Interviewer: The target is the mRNA interferase MazF: MRRGQVWRIPTVGRERTVLVVGADEVTALYGQALCVVVHEPGAFPESLVTVPLTEPVQGVVGVPDVAGFRQARFDHGKLLGRVDTDTMERVEIALRAILEL

The starting nanobody is: EVKLVESGGGLVQPGGSLRLSCAASGSSSSLLLMGWYRQTPGKQRDLVADILNVGVTSYGDSVKGRFTISRDNTKNTVYLQMNSLKPEDTAVYYCYGITRGLDFYWGQGTQVTVSS

The two are predicted to dock like this:
């Protein structure tokens, strides 16, 4: 799993769609990816922190909904694709604001 | 719980100006994001503008260059300066806020009417 990829992964009780935002070197070192959750289309209004996604899947990136997922989740998951550069920049701006960086 | 209260709507001629205000109150009223949506009858709400607590802004394409969003974090208040108003700006304008926990709050709306 690499930064910018969208995956569908198994979690307890349900599948989750996630966008990898963690640095690739840190992900590889610790075997765990920092992600934001991609929610169903229409789950949130569009905003600076709820970023709409059309590719690789339709949804809404809820940037405050950050979580770490271990390699094993991705080993049983499905890579759906990568977000475009503009979407990733919007997500990054929101992450800085949420983290007060 | 956060309450959002809008003010500043009204009737104005094309080319005129209005300033909307929205004050947040209640526990945890320091919001990550504040902004404005608008809705015309029979249409979905459209994003007008929003602003992060750190001052990053965004605008809808139809209002860029005419509208300016700002906020005063000490008053938990967001402002929308609307210049060069057009009849198509006629709508109910809703204040909107998001906490760090993805809790959403909406104001009651204020009517803006642009008509000659």
């Amino acid at each position: 799993m690499r930064r910018g990829q969208v995956w569908r992964i198994p979690t307890v009780g349900r599948e989750r769609t996630v966008l990898v935002v963690g640095a690739d070197e840190v992900t590889a070192l610790y075997g765990q990816a920092l992600c934001v959750v991609v929610h169903e289309p229409g789950a949130f209004p569009e905003s600076l922190v709820t970023v709409p996604l059309t590719e690789p899947v339709q949804g809404v990136v809820g940037v405050p909904d950050v979580a770490g997922f271990r390699q094993a989740r991705f080993d049983h998951g499905k890579l759906l694709g990568r977000v475009d550069t503009d979407t990733m920049e919007r997500v990054e701006i929101a992450l800085r604001a949420i983290l007060e960086l | 719980e956060v309450k959002l209260v809008e003010s500043g709507g009204g009737l104005v001629q094309p080319g005129g100006s209005l300033r909307l205000s929205c004050a947040a109150s209640g526990s945890s009223s320091s919001l990550l994001l504040m902004g404005w949506y608008r809705q015309t009858p029979g249409k979905q709400r459209d994003l007008v503008a929003d602003i992060l607590n750190v001052g990053v802004t965004s605008y809808g394409d139809s209002v860029k260059g005419r509208f300016t969003i700002s906020r005063d974090n000490t008053k938990n208040t967001v402002y929308l300066q609307m210049n060069s108003l057009k009849p198509e700006d006629t709508a109910v304008y809703y204040c909107y806020g998001i906490t760090r926990g993805l809790d959403f709050y909406w104001g009651q709306g204020t009517q803006v009417t642009v008509s000659s």

Where do they meet?

Designer: Mainly at MazF's Phe44 to Thr50 stretch, its loop around Pro64, and its helix carrying Ile93, Ala97 and Ile98. All structures and outcomes here are computed predictions, plausible but unconfirmed by measurement. Numbering runs sequentially along each chain, without an antibody scheme. Mutations are always the nanobody's, and the residues they touch are MazF's.

Interviewer: What does L102Y do in the first round?

Designer: Leu102, in CDR3, rests against MazF's Phe44, Gly62 and Pro64. Tyrosine is expected to reduce affinity. No reliable pose emerges, but its ring may be too bulky.

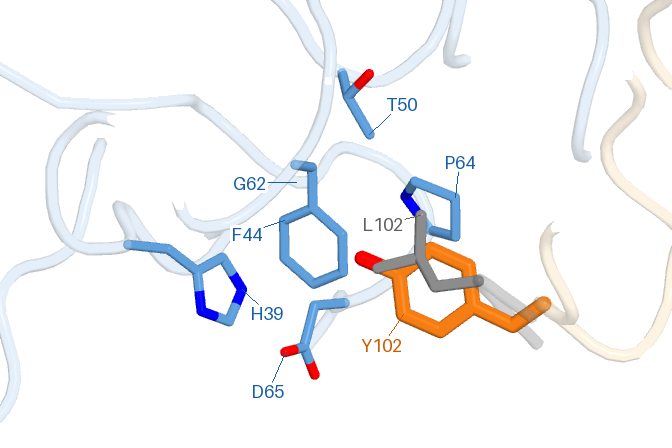
L102Y, with the old side chain gray, the new one orange, and target residues including Phe44 and Pro64 blue. The close-ups each come from a single predicted structure, whose polar contacts are dashed; some don't hold up in repeat predictions, and the text doesn't count them.

Interviewer: And T57I/L102V?

Designer: This changes the same leucine and CDR2's Thr57, which grazes MazF's Leu48. The pair is inferior by the score. The pose is uncertain, though valine may lack leucine's reach.

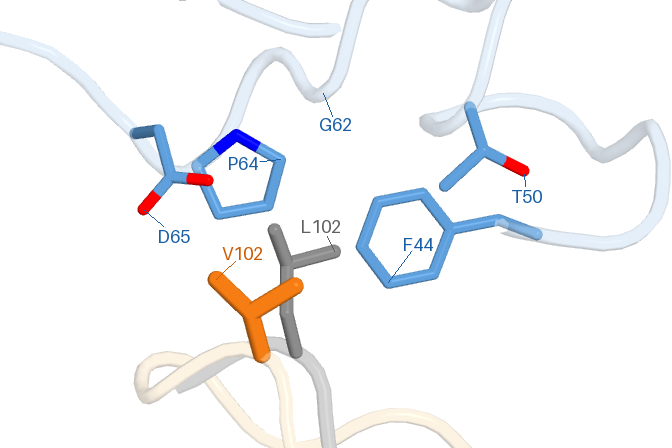
L102V beside MazF's Phe44, Gly62 and Pro64.

Interviewer: What about R100N/L102D?

Designer: Leu102 changes along with CDR3's Arg100, which forms a salt bridge with MazF's Glu100 and hydrogen-bonds to its Ile98 backbone. This is expected to reduce affinity greatly. There is no dependable pose, but burying aspartate's charge against a nonpolar patch could be costly.

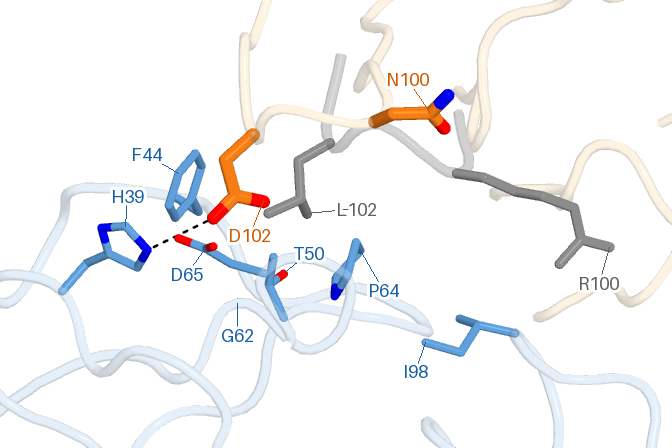
R100N/L102D near MazF's Phe44, Pro64 and Ile98.

Interviewer: V54M/L102Q?

Designer: Besides Leu102, this replaces CDR2's Val54, which touches MazF's Ala97. By the score it is inferior. The pose is unresolved; glutamine may be too polar for the Phe44 patch.

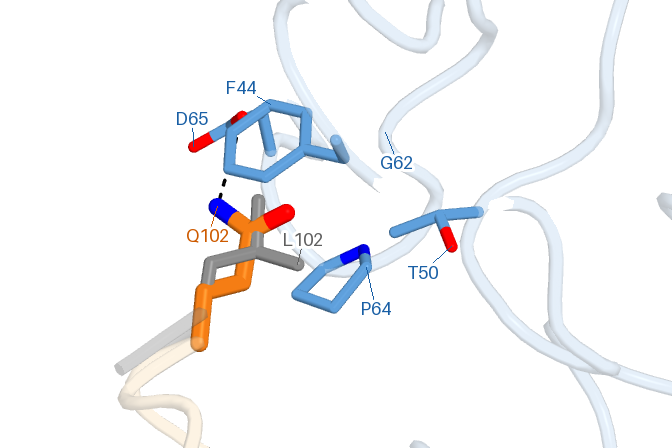
L102Q beside MazF's Phe44 and Pro64.

Interviewer: And L52I/L102Q?

Designer: Leu52, in CDR2, lies against MazF's Leu48 and Ala97. Changed together with Leu102, it gives a design far inferior by the score. No trustworthy pose results, though two nonpolar contacts may be disturbed at once.

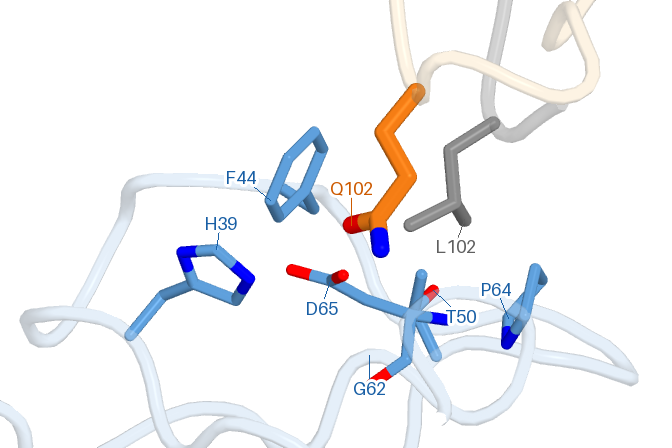
L102Q near MazF's His39, Phe44 and Pro64.

Interviewer: What does S58Q do?

Designer: Ser58, in CDR2, touches MazF's Leu48. Glutamine is expected to enhance affinity, so this replaces the start as the best design so far. It meets the same leucine, perhaps covering it more fully, while the nanobody's Leu33 loses contact with Ser47.

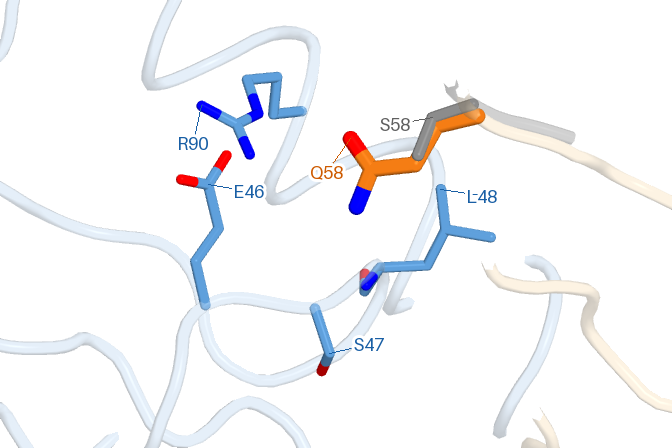
S58Q beside MazF's Ser47, Leu48 and Arg90.

Interviewer: On that background, L33Q/V56L?

Designer: CDR1's Leu33 and CDR2's Val56 both contact MazF's Leu48, and Val56 also reaches Ile93. The pair is expected to reduce affinity sharply. With the pose uncertain, lost nonpolar cover around Leu48 is only a possibility.

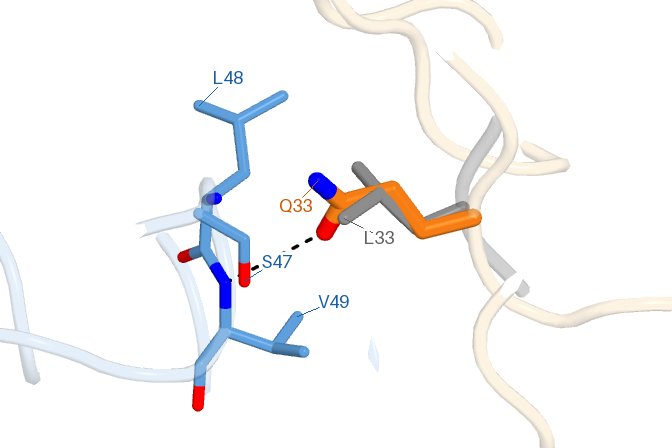
L33Q beside MazF's Ser47, Leu48 and Val49.

Interviewer: How about V54I/F104L?

Designer: Val54 now only brushes MazF's Ala97, while CDR3's Phe104 lies on Phe44 and Pro45. The result is superior by the score, and both mutations stay. Ile54 sits against Ala97, Leu104 keeps Pro45, and the nanobody's Leu33 and Tyr96 gain Val49 and Ser47 respectively. Isoleucine's extra carbon may fill a gap, but the credit cannot be divided.

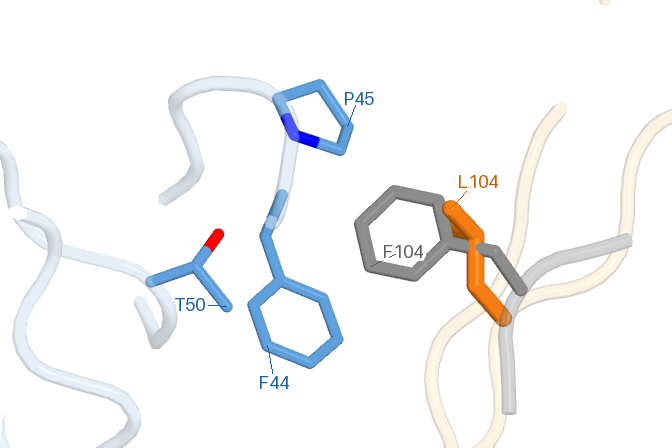
F104L beside MazF's Phe44, Pro45 and Thr50.

Interviewer: R100K?

Designer: Arg100 still holds MazF's Glu100 and Ile98 backbone. Predicted affinity is about unchanged, and arginine stays. Lysine loses the backbone bond but keeps the salt bridge, which may suffice.

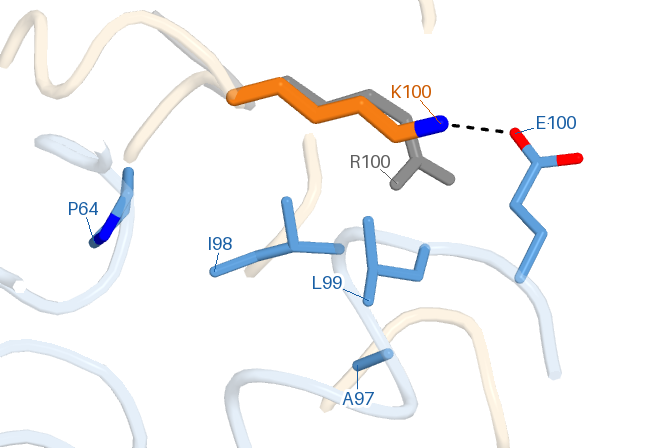
R100K near MazF's Ile98 and Glu100.

Interviewer: What of L32I/Q58G?

Designer: CDR1's Leu32 touches MazF's Val49, Ala97 and Ile98, and Gln58 touches Leu48. This round is inferior by the score. Ile32 loses Ala97 and Gly58 scarcely reaches Leu48; either loss of packing could be responsible.

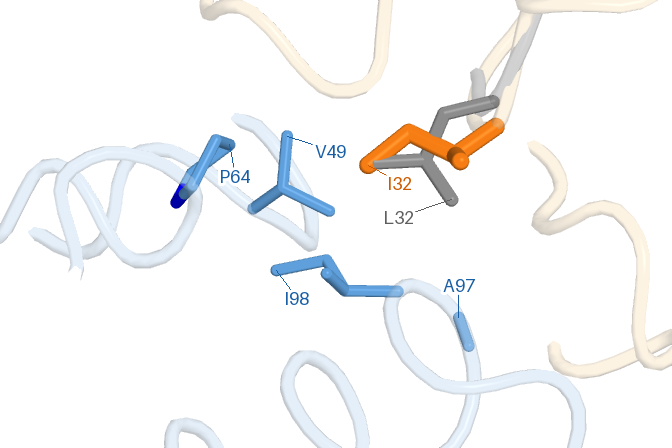
L32I among MazF's Val49, Ala97 and Ile98.

Interviewer: And Y96L?

Designer: Tyr96, in CDR3, leans on MazF's Ser47. Leucine is expected to enhance affinity and is carried forward. It only grazes Pro45, so the benefit may be indirect: the nanobody's Asn53 gains a hydrogen bond to the Ala97 backbone, Leu33 regains Ser47, and Leu104 reaches Phe44. Removing the ring perhaps lets the surfaces settle together.

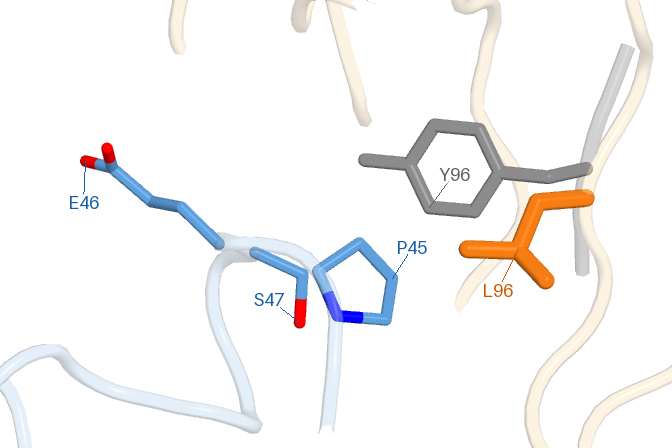
Y96L near MazF's Pro45, Glu46 and Ser47.

Interviewer: I54T?

Designer: Ile54 rests on MazF's Ala97. Threonine is expected to reduce affinity. It makes no lasting contact, and despite gains elsewhere, the nanobody's Asn53 loses its backbone bond and Val56 loses Ile93. A smaller, more polar residue may hold the helix less reliably.

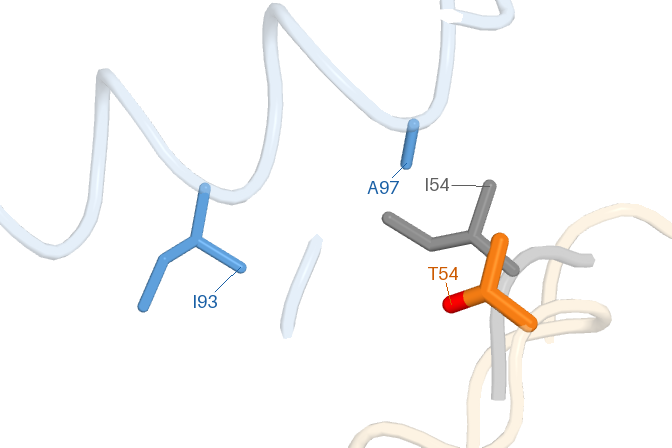
I54T beside MazF's Ile93 and Ala97.

Interviewer: What happens with L33V/I54T?

Designer: This also replaces Leu33, which spans MazF's Ser47, Leu48 and Val49. By the score it roughly ties the best design so far, and neither mutation is kept. Val33 retains only Val49, Thr54 touches Ala97, and the nanobody's Gln58 bonds to the Ser47 backbone. Valine seems to offset threonine's cost, possibly by letting the nanobody shift.

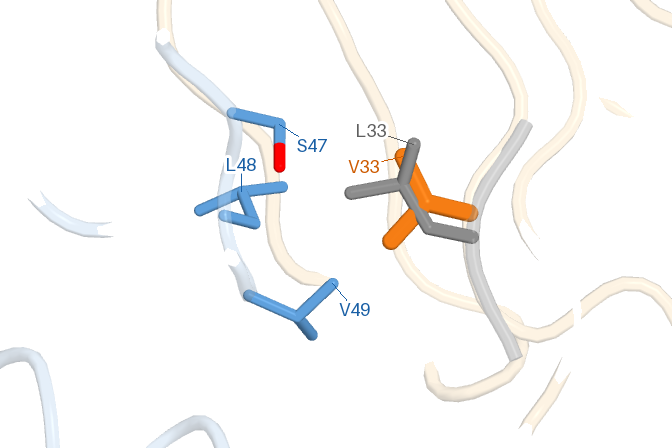
L33V beside MazF's Ser47, Leu48 and Val49.

Interviewer: And L52A?

Designer: Leu52 bridges MazF's Leu48 and Ala97. Expected affinity hardly moves, and leucine stays. Alanine nearly loses both partners, so the contacts do not explain this tolerance.

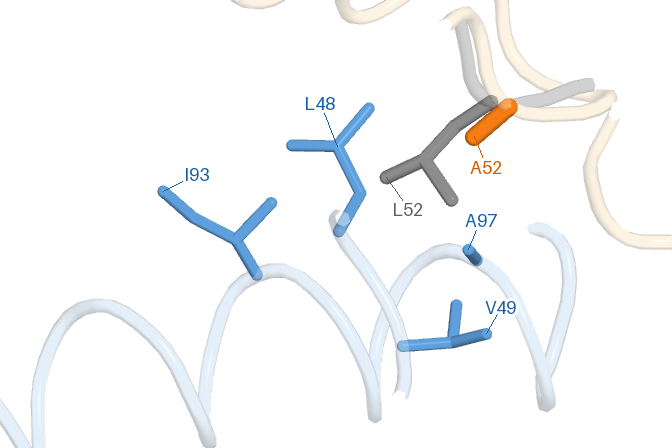
L52A near MazF's Leu48 and Ala97.

Interviewer: L102P?

Designer: Leu102 still sits on MazF's Phe44, Gly62 and Pro64. Proline is far inferior by the score. It touches Pro64 and Asp65 but gives up Phe44 and Gly62, probably because its short ring reaches less far and constrains the loop.

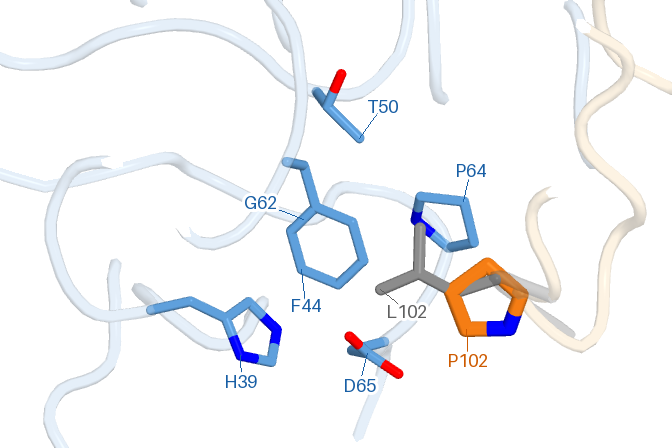
L102P near MazF's Phe44, Pro64 and Asp65.

Interviewer: What about V56N/R100Y?

Designer: Val56 contacts MazF's Leu48 and Ile93, while Arg100 engages Glu100 and the Ile98 backbone. The pair is expected to enhance affinity and joins the best design so far. Asn56 keeps Ile93; Tyr100 lies against Ile98 and hydrogen-bonds to Glu100. The nanobody's Asn53 and Ile54 also add packing. Tyrosine may suit this mixed polar and nonpolar surface, though neither mutation appears alone.

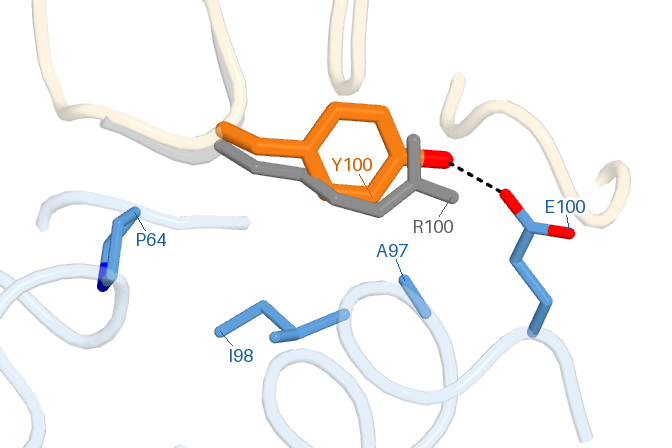
R100Y beside MazF's Ile98 and Glu100.

Interviewer: I51Y/L102Y?

Designer: CDR2's Ile51 skims MazF's Leu48, and Leu102 now touches Asp65 as well as its usual patch. The combination is expected to reduce affinity greatly. Tyr51 has no stable partner, while Tyr102 spreads onto Val49, Thr50 and Val63 and bonds to the Val49 backbone. Those added contacts do not explain the result; crowding at either position might.

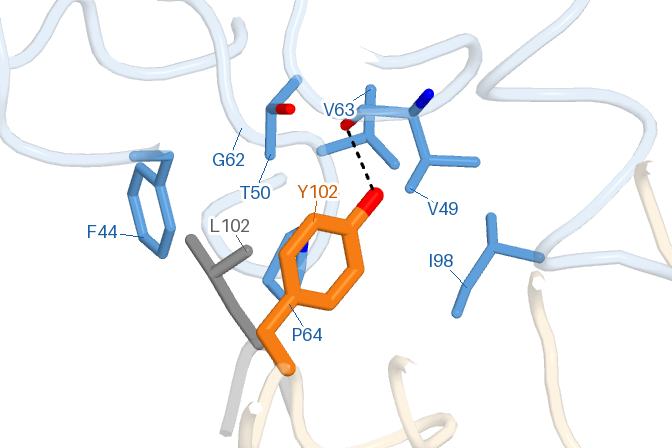
L102Y among MazF's Phe44, Val49, Thr50 and Pro64.

Interviewer: And I51V?

Designer: Ile51 has just that glancing contact with MazF's Leu48. Valine is about level by the score and is not adopted. It touches just as lightly, so trimming a carbon probably changes little.

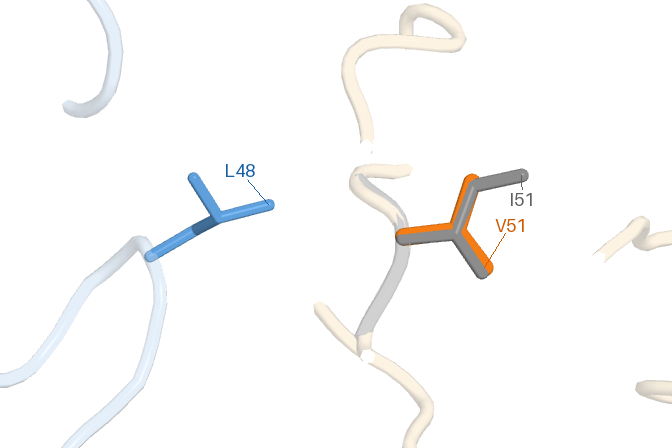
I51V near MazF's Leu48.

Interviewer: How does I54T/I98W fare?

Designer: Ile54 now meets MazF's Arg96, Ala97 and Glu100, and the nanobody's own Ile98, in CDR3, touches Val49. By the score, the pair is far inferior. Thr54 keeps only Ala97. Trp98 reaches Phe44, Pro45, Val49 and Thr50, while the nanobody's Leu102 loses Gly62 and Leu104 loses Phe44. Tryptophan may displace its neighbours, though threonine could share the blame.

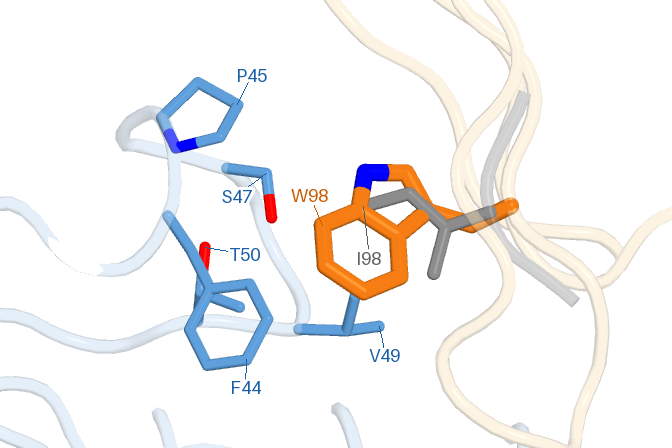
I98W among MazF's Phe44, Pro45, Val49 and Thr50.

Interviewer: Which design is best overall?

Designer: The one carrying V54I/V56N/S58Q/Y96L/R100Y/F104L. It is far superior to the start by the score, and its interface is confidently predicted.

Its sequence is: EVKLVESGGGLVQPGGSLRLSCAASGSSSSLLLMGWYRQTPGKQRDLVADILNIGNTQYGDSVKGRFTISRDNTKNTVYLQMNSLKPEDTAVYYCLGITYGLDLYWGQGTQVTVSS

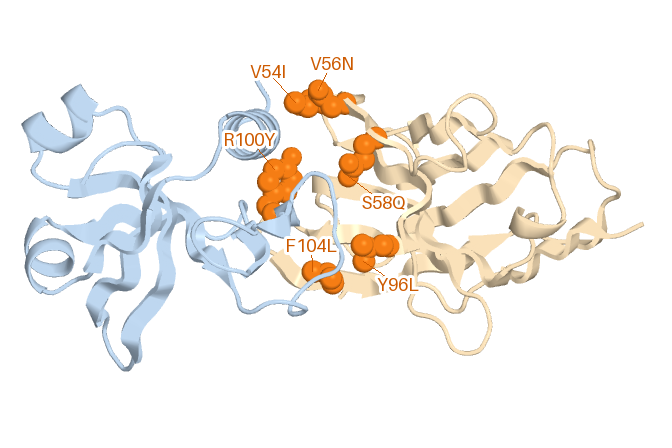
The final complex, with MazF pale blue, the nanobody pale orange, and side chains that differ from the start as orange spheres.

Interviewer: So what does MazF want from a binder?

Designer: The predictions favor mostly medium-sized nonpolar side chains. The nanobody's Leu102 and Leu104 cover MazF's Phe44, and its framework Tyr37 and Trp106 cover Pro45. Its Leu32, Leu33 and Ile98 surround Val49, and Ile54 meets the helix. Hydrogen bonds from its Tyr37, Asp50 and Asn53 hold the target's backbone.

They also favor glutamine at nanobody position 58, leucine over tyrosine at 96, and Tyr100 together with Asn56. Valine at 51 and alanine at 52 are tolerated. They argue against replacing Leu102, against threonine at 54 on its own, and, less certainly, against adding large rings beside MazF's Phe44 and Val49, even when that brings more contacts.